Interviewer: The target is a PqqD family protein from Pseudomonadota, and the site spans a strand and neighbouring helices. The binder is a nanobody, numbered sequentially rather than by an antibody scheme.

Target: MLELSTVVKRSSQQVACNLNDEVALLHLDSALYFGLQGVGAQIWSGLEEPRSVADICNDIVRDFDVAPAECRTDVIKFLASLQEAGLIEAVV

Starting nanobody: ELQLVESGGGLVQAGGSLTVSCAASGFTNSPDLTGWSRQAPGKERELVAGIDIGGGIDYADTVKGRFTISRDNAKNTLYLQMNSLKPEDTAMYYCARKDLISRRTPLGIWYWGQGTQVTVSG

Predicted starting complex, target first:
Amino acid sequence: MLELSTVVKRSSQQVACNLNDEVALLHLDSALYFGLQGVGAQIWSGLEEPRSVADICNDIVRDFDVAPAECRTDVIKFLASLQEAGLIEAVV
Amino acid sequence: ELQLVESGGGLVQAGGSLTVSCAASGFTNSPDLTGWSRQAPGKERELVAGIDIGGGIDYADTVKGRFTISRDNAKNTLYLQMNSLKPEDTAMYYCARKDLISRRTPLGIWYWGQGTQVTVSG
Repeated sequence: MLELSTVVKRSSQQVACNLNDEVALLHLDSALYFGLQGVGAQIWSGLEEPRSVADICNDIVRDFDVAPAECRTDVIKFLASLQEAGLIEAVV
Repeated sequence: ELQLVESGGGLVQAGGSLTVSCAASGFTNSPDLTGWSRQAPGKERELVAGIDIGGGIDYADTVKGRFTISRDNAKNTLYLQMNSLKPEDTAMYYCARKDLISRRTPLGIWYWGQGTQVTVSG
């Protein structure tokens, strides 16, 4: 389970294409395509460098006017889904 | 490993029928939306048929009455039965799903596979 202090980074096993407000991703091993929009695309774009879950949440609360506790829950679920898909990794 | 694997494509004569299928694996939840899209050379990708989380089914006007979408949740498999096929149905057919993370925060992830080719001749 990802914690607020966990630092995540993009996996090397993907390629991404940014198109306006969307991100298309291809996972190189599975050859599965992914599409991120809105908040999800912004989270991905912010991971050009490794970032903590807390910092990701703070940016989203600031930019999308959502309640902090609900934001943390949703962002953690989203990042966990990306991790399960092999698109991000925890920095240990 | 998350996978969406389309199969069942091929060459078929106009007026013929074909069923394509999509096997999903590694997903722990039912999708909020699942369906089929297609892309012909030089054209934009078109949503053909979809099933929402409530079981509501919708079709593109170009395929209504000819195509039937269905799913077998026990097998994690989505189907598209295509009847009365026309040359303009020629395309790569992609299985797609969308998972919403939350209704409170607008987060969602689309997934799609590599597709299966359907070619309608004559």

How do they meet?

Designer: Mostly through the nanobody's CDR3 loop, with help from its framework. All structures and binding changes here are computed predictions, unconfirmed by measurement.

Interviewer: What does p.Leu107Arg/p.Trp110Ser do in CDR3?

Designer: It gives a poorer predicted binder, with no reliable pose. Originally, Leu107 touches target Val39, Asp74 and Phe78, while Trp110 lies against target Gly35, their backbones hydrogen-bonded. Burying a charge or removing the ring could be responsible.

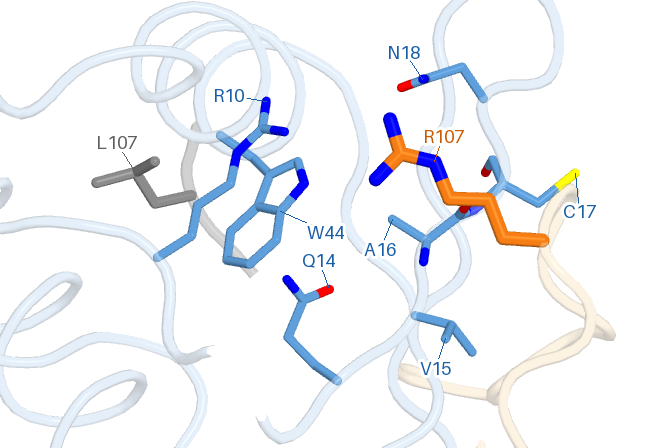
p.Leu107Arg overlaid on the earlier pose, with the old side chain gray, the new orange, and target residues including Val15, Cys17 and Trp44 blue. Throughout, dashed lines are the polar contacts of just the one model drawn; the text counts only contacts that most of the models share.

Interviewer: And p.Thr105Phe/p.Tyr111Leu?

Designer: This is a comparable predicted binder, so the starting design stays. Thr105 touches target Val39 and hydrogen-bonds to Asp74; phenylalanine trades that bond for contact with Ile60 and Val66. Leu111 still meets target Phe34, but binder Leu2 leaves target Ala85. Gains and losses may cancel.

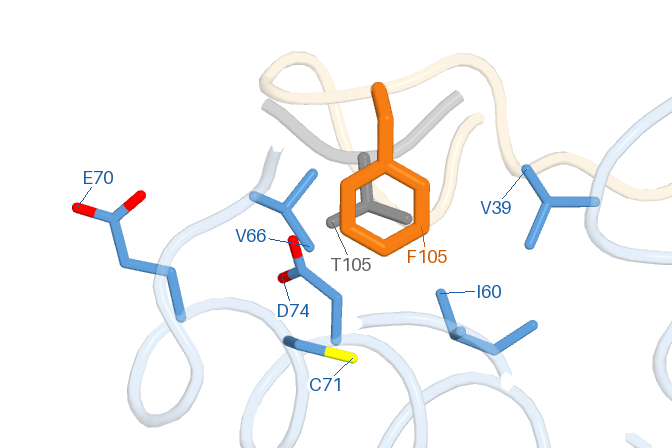
p.Thr105Phe beside target Val39, Ile60, Val66 and Asp74.

Interviewer: What about p.Thr105Val?

Designer: It is a better predicted binder and becomes the current lead. Swapping hydroxyl for methyl loses the bond to target Asp74, keeps Val39 and adds Ile60 and Val66. That nonpolar patch seems to suit a compact hydrophobic residue.

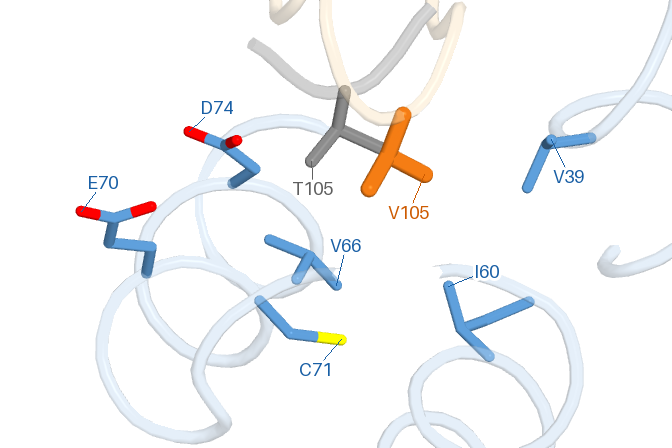
p.Thr105Val beside target Val39, Ile60, Val66 and Asp74.

Interviewer: How does p.Ile101Val fare?

Designer: It is a far poorer predicted binder. Isoleucine rests on the target helix at Lys77 and Phe78. The shorter valine keeps both and adds Asp74, so the contacts don't explain the drop.

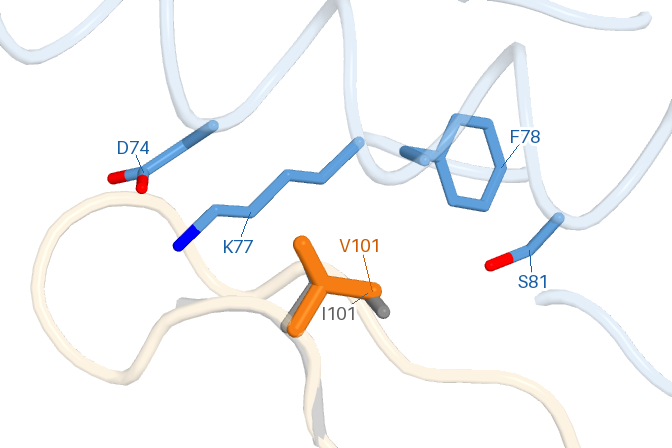
p.Ile101Val with target Asp74, Lys77 and Phe78.

Interviewer: And the same shortening further along, p.Ile109Val?

Designer: A far poorer predicted binder results. Ile109 sits against target Leu36 and Phe78, whereas the variant cannot be placed confidently. Isoleucine's extra carbon may fill the space between strand and helix.

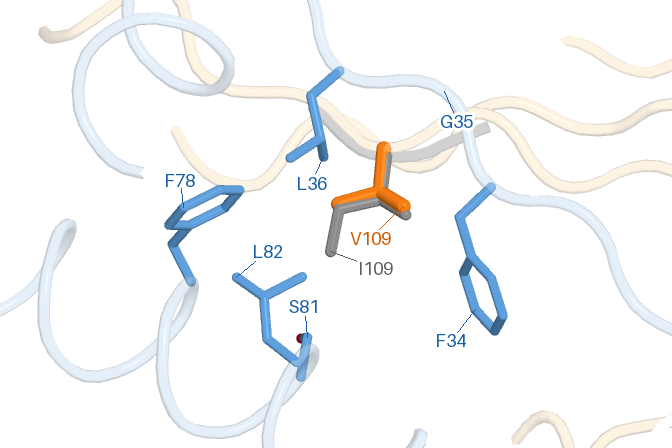
p.Ile109Val with target Leu36, Phe78 and Leu82.

Interviewer: What happens with p.Ile101Trp/p.Leu107Asn?

Designer: That is a far poorer predicted binder, its pose uncertain. Both original residues touch target Phe78. Tryptophan may crowd the helix, and polar asparagine may suit that ring badly, but their effects aren't separated.

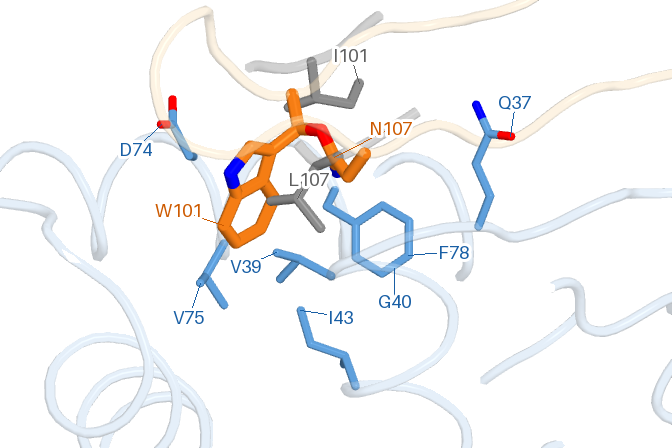
p.Ile101Trp/p.Leu107Asn near target Val39, Asp74 and Phe78.

Interviewer: And p.Arg104Tyr/p.Ile109Trp?

Designer: The pair makes a far poorer predicted binder, without a dependable pose. Arg104 touches target Val66 and forms salt bridges with Glu70 and Asp74, which neutral tyrosine cannot make. Tryptophan may also overfill the space by target Leu36 and Phe78.

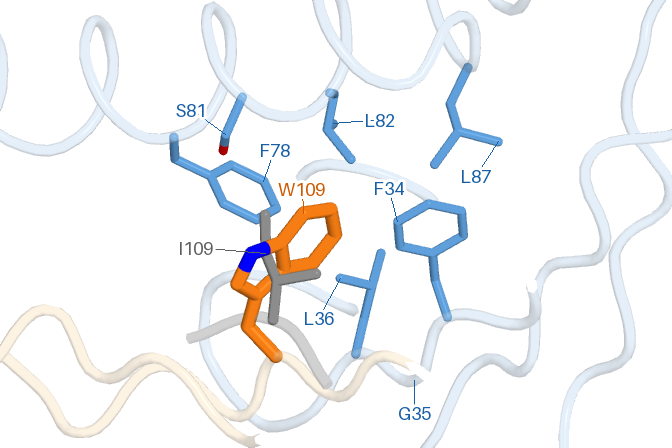
p.Ile109Trp among target Leu36, Phe78 and Leu82.

Interviewer: What of p.Trp110Arg/p.Tyr111Ser?

Designer: It too is a far poorer predicted binder with no clear placement. The original rings lie along the target strand at Gly35 and Phe34, and polar replacements probably cover it less well.

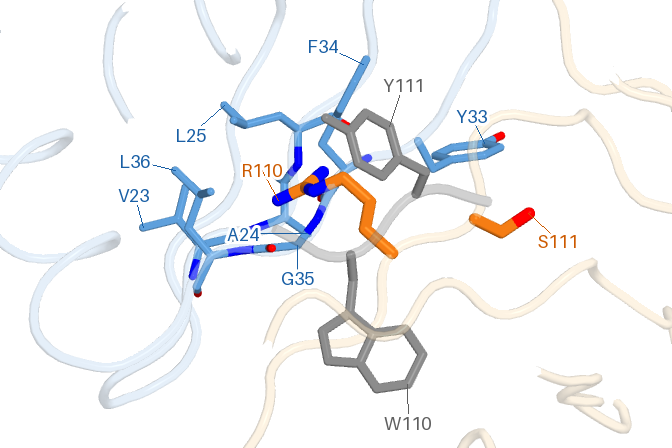
p.Trp110Arg/p.Tyr111Ser overlaid on the earlier pose, with target Tyr33, Phe34 and Gly35.

Interviewer: How about p.Ile101Val/p.Pro106Asp?

Designer: This is a better predicted binder, and both replacements enter the current lead. Pro106 touches target Val39 and Phe64; aspartate instead hydrogen-bonds to Gln37. Val101 again adds target Asp74. Elsewhere, Ile109 gains target Ser81, Ser102 loses its bond to target Asp74, and Val105 leaves target Ile60 and Val66. Since Val101 alone does harm, Asp106 appears to compensate, perhaps by letting the loop resettle.

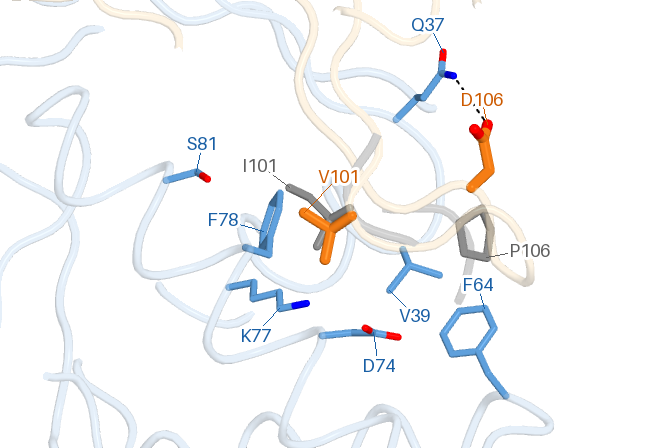
p.Ile101Val/p.Pro106Asp with target Gln37, Val39, Lys77 and Phe78.

Interviewer: What does p.Ser102Arg do?

Designer: It yields a poorer predicted binder. Serine only grazes target Asp74, while arginine forms a salt bridge there, and binder Asp106 gains backbone bonds to target Val39 and Gly40. However, Ile109 loses target Ser81 and Leu82, so the new bonds may come at the expense of packing.

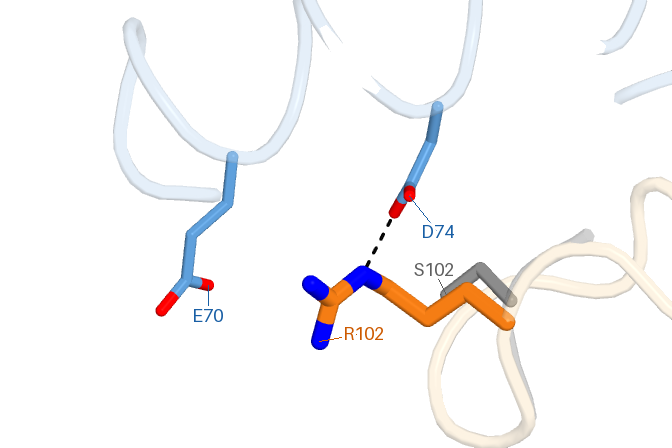
p.Ser102Arg beside target Glu70 and Asp74.

Interviewer: And p.Trp110Val?

Designer: The variant is a poorer predicted binder. Valine keeps both the backbone bond and the contact with target Gly35, so the contacts offer no explanation. Possibly the broad ring covers the strand better.

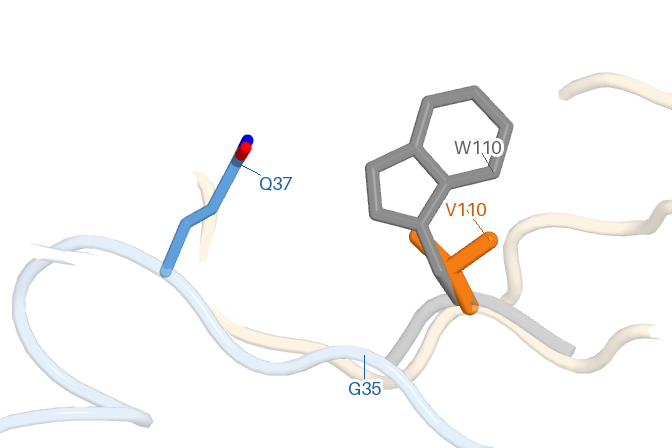
p.Trp110Val beside target Gly35 and Gln37.

Interviewer: What comes of p.Val101Thr/p.Leu107Asn?

Designer: A far poorer predicted binder, with an unresolved pose. Between them, Val101 and Leu107 cover target Val39, Asp74, Lys77 and Phe78. Both replacements bring polar groups, which probably shed water at a cost beside Phe78.

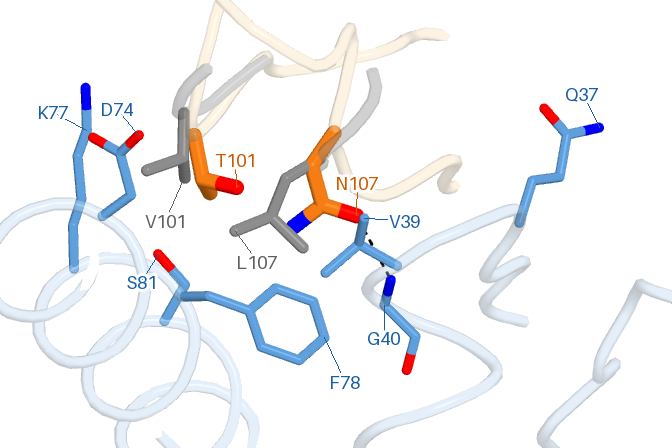
p.Val101Thr/p.Leu107Asn near target Val39, Asp74, Lys77 and Phe78.

Interviewer: And p.Asp58Thr/p.Gly108Glu?

Designer: Together they make a better predicted binder, now the current lead. Position 58, in CDR2, has no lasting target contact either way. Gly108 merely brushes target Gly35, Leu36 and Phe78, whereas glutamate rests against Gln37. Binder Asp106 loses its bond to that glutamine, but Ser102 regains its bond to target Asp74. The added side chain may help seat the loop, though neither replacement is isolated.

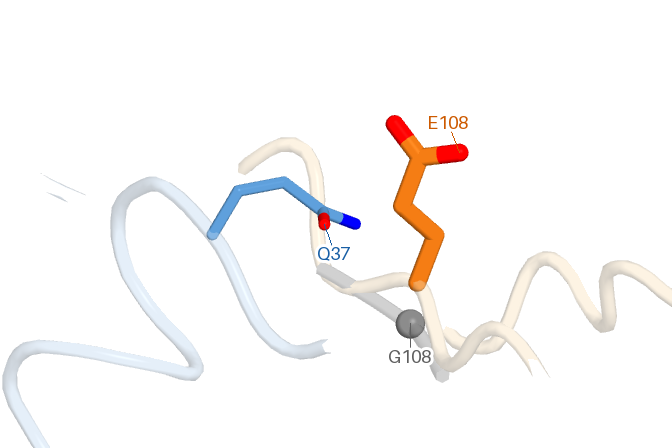
p.Gly108Glu beside target Gln37.

Interviewer: How does p.Ile109Lys fare?

Designer: It is a far poorer predicted binder and lacks a trustworthy pose. Lysine would put a charge where isoleucine meets target Leu36 and Phe78, which is probably costly.

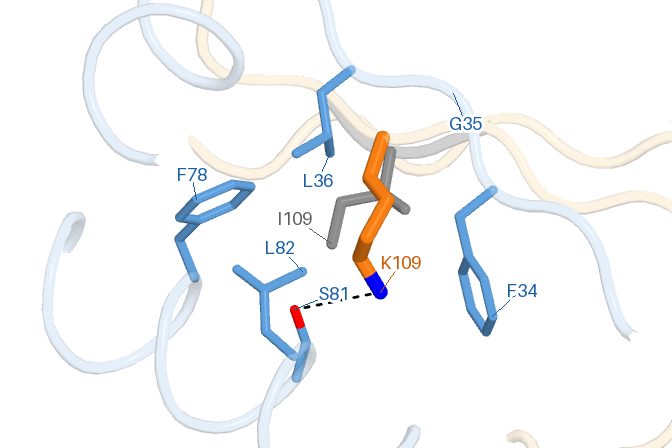
p.Ile109Lys among target Leu36, Phe78 and Leu82.

Interviewer: And p.Ile109Lys/p.Tyr111Lys?

Designer: Again the result is a far poorer predicted binder, with no settled pose. Another charge replaces the ring on target Phe34, but Lys109 alone suffices for a large drop, leaving Lys111's effect unknown.

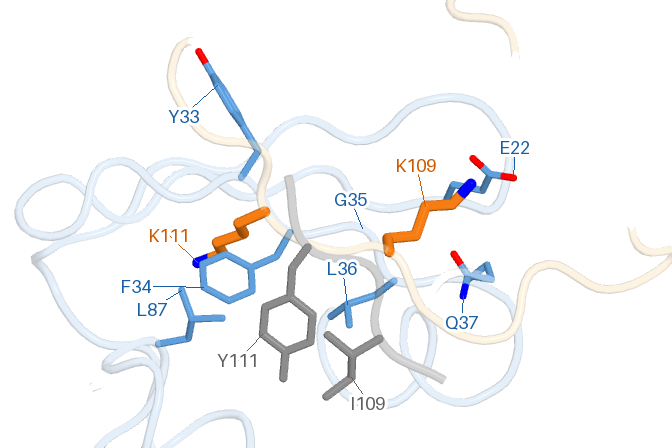
p.Ile109Lys/p.Tyr111Lys overlaid on the earlier pose, with target Phe34, Gly35 and Leu36.

Interviewer: What about p.Val105Pro/p.Glu108Gly?

Designer: That makes a far poorer predicted binder. Val105's packing on target Val39 and Val66, and Glu108's on target Gln37, give way to backbone bonds with Gln37. Binder Asp106 gains target Gly38 and Val39, but Arg104 loses its bridge to target Glu70. Rigid proline and flexible glycine may reshape the loop.

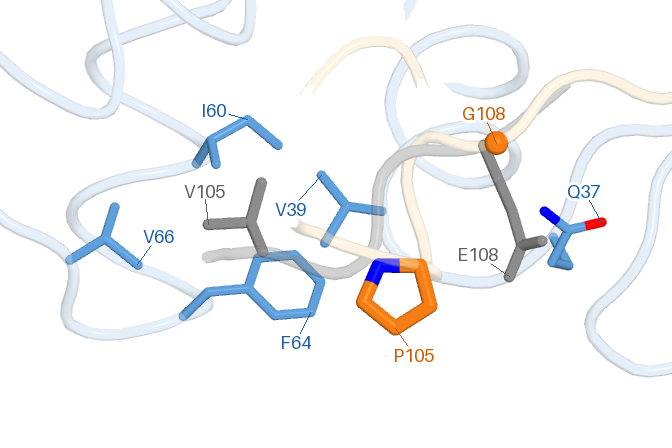
p.Val105Pro/p.Glu108Gly with target Gln37, Val39 and Val66.

Interviewer: And p.Ser102Arg/p.Val105Thr?

Designer: It is a poorer predicted binder. Arg102 replaces serine's hydrogen bond with salt bridges to target Glu70 and Asp74, while binder Arg104 loses its own to Asp74, suggesting competition. Thr105 keeps target Val39 but loses Val66. Either could contribute.

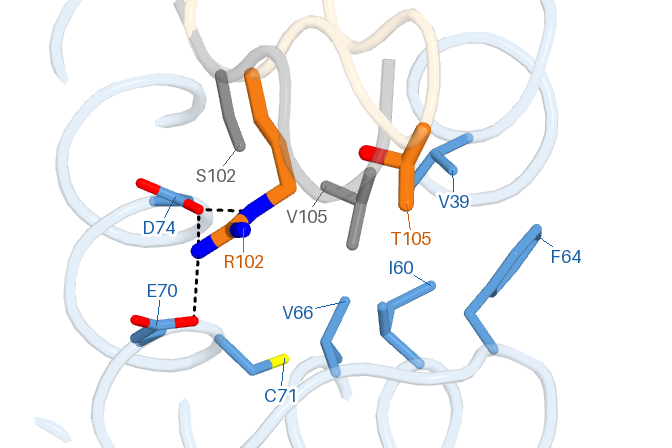
p.Ser102Arg/p.Val105Thr with target Val39, Val66, Glu70 and Asp74.

Interviewer: Which design is best overall?

Designer: The one carrying p.Asp58Thr/p.Ile101Val/p.Thr105Val/p.Pro106Asp/p.Gly108Glu. It is a far better predicted binder than the start, with a confidently modelled interface.

Its sequence: ELQLVESGGGLVQAGGSLTVSCAASGFTNSPDLTGWSRQAPGKERELVAGIDIGGGITYADTVKGRFTISRDNAKNTLYLQMNSLKPEDTAMYYCARKDLVSRRVDLEIWYWGQGTQVTVSG

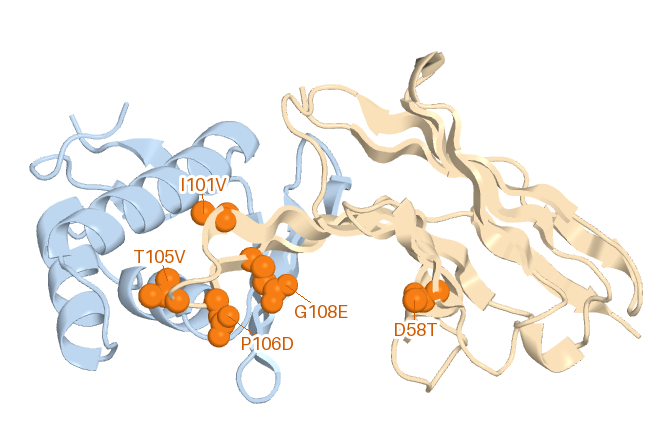
The final complex, target pale blue and binder pale orange, with side chains that differ from the start as orange spheres.

Interviewer: What does this target want from a binder?

Designer: The predictions favor a closely fitted hydrophobic centre: binder Val101, Leu107 and Ile109 around target Phe78, and Val105 on target Val39 and Val66. Val101 is favored only alongside Asp106. Along the target strand, binder Trp110 and Trp112 make backbone bonds to target Gly35 and Tyr33, while Tyr111 covers target Phe34, where leucine may also serve.

At the rim, they favor binder Ser102 and Arg104 facing the target's acidic Glu70 and Asp74, and Glu108, introduced with Thr58, against target Gln37. They disfavor polar or charged residues in the centre, resizing Ile109, shrinking Trp110 and adding arginine at 102, even though it makes a new salt bridge.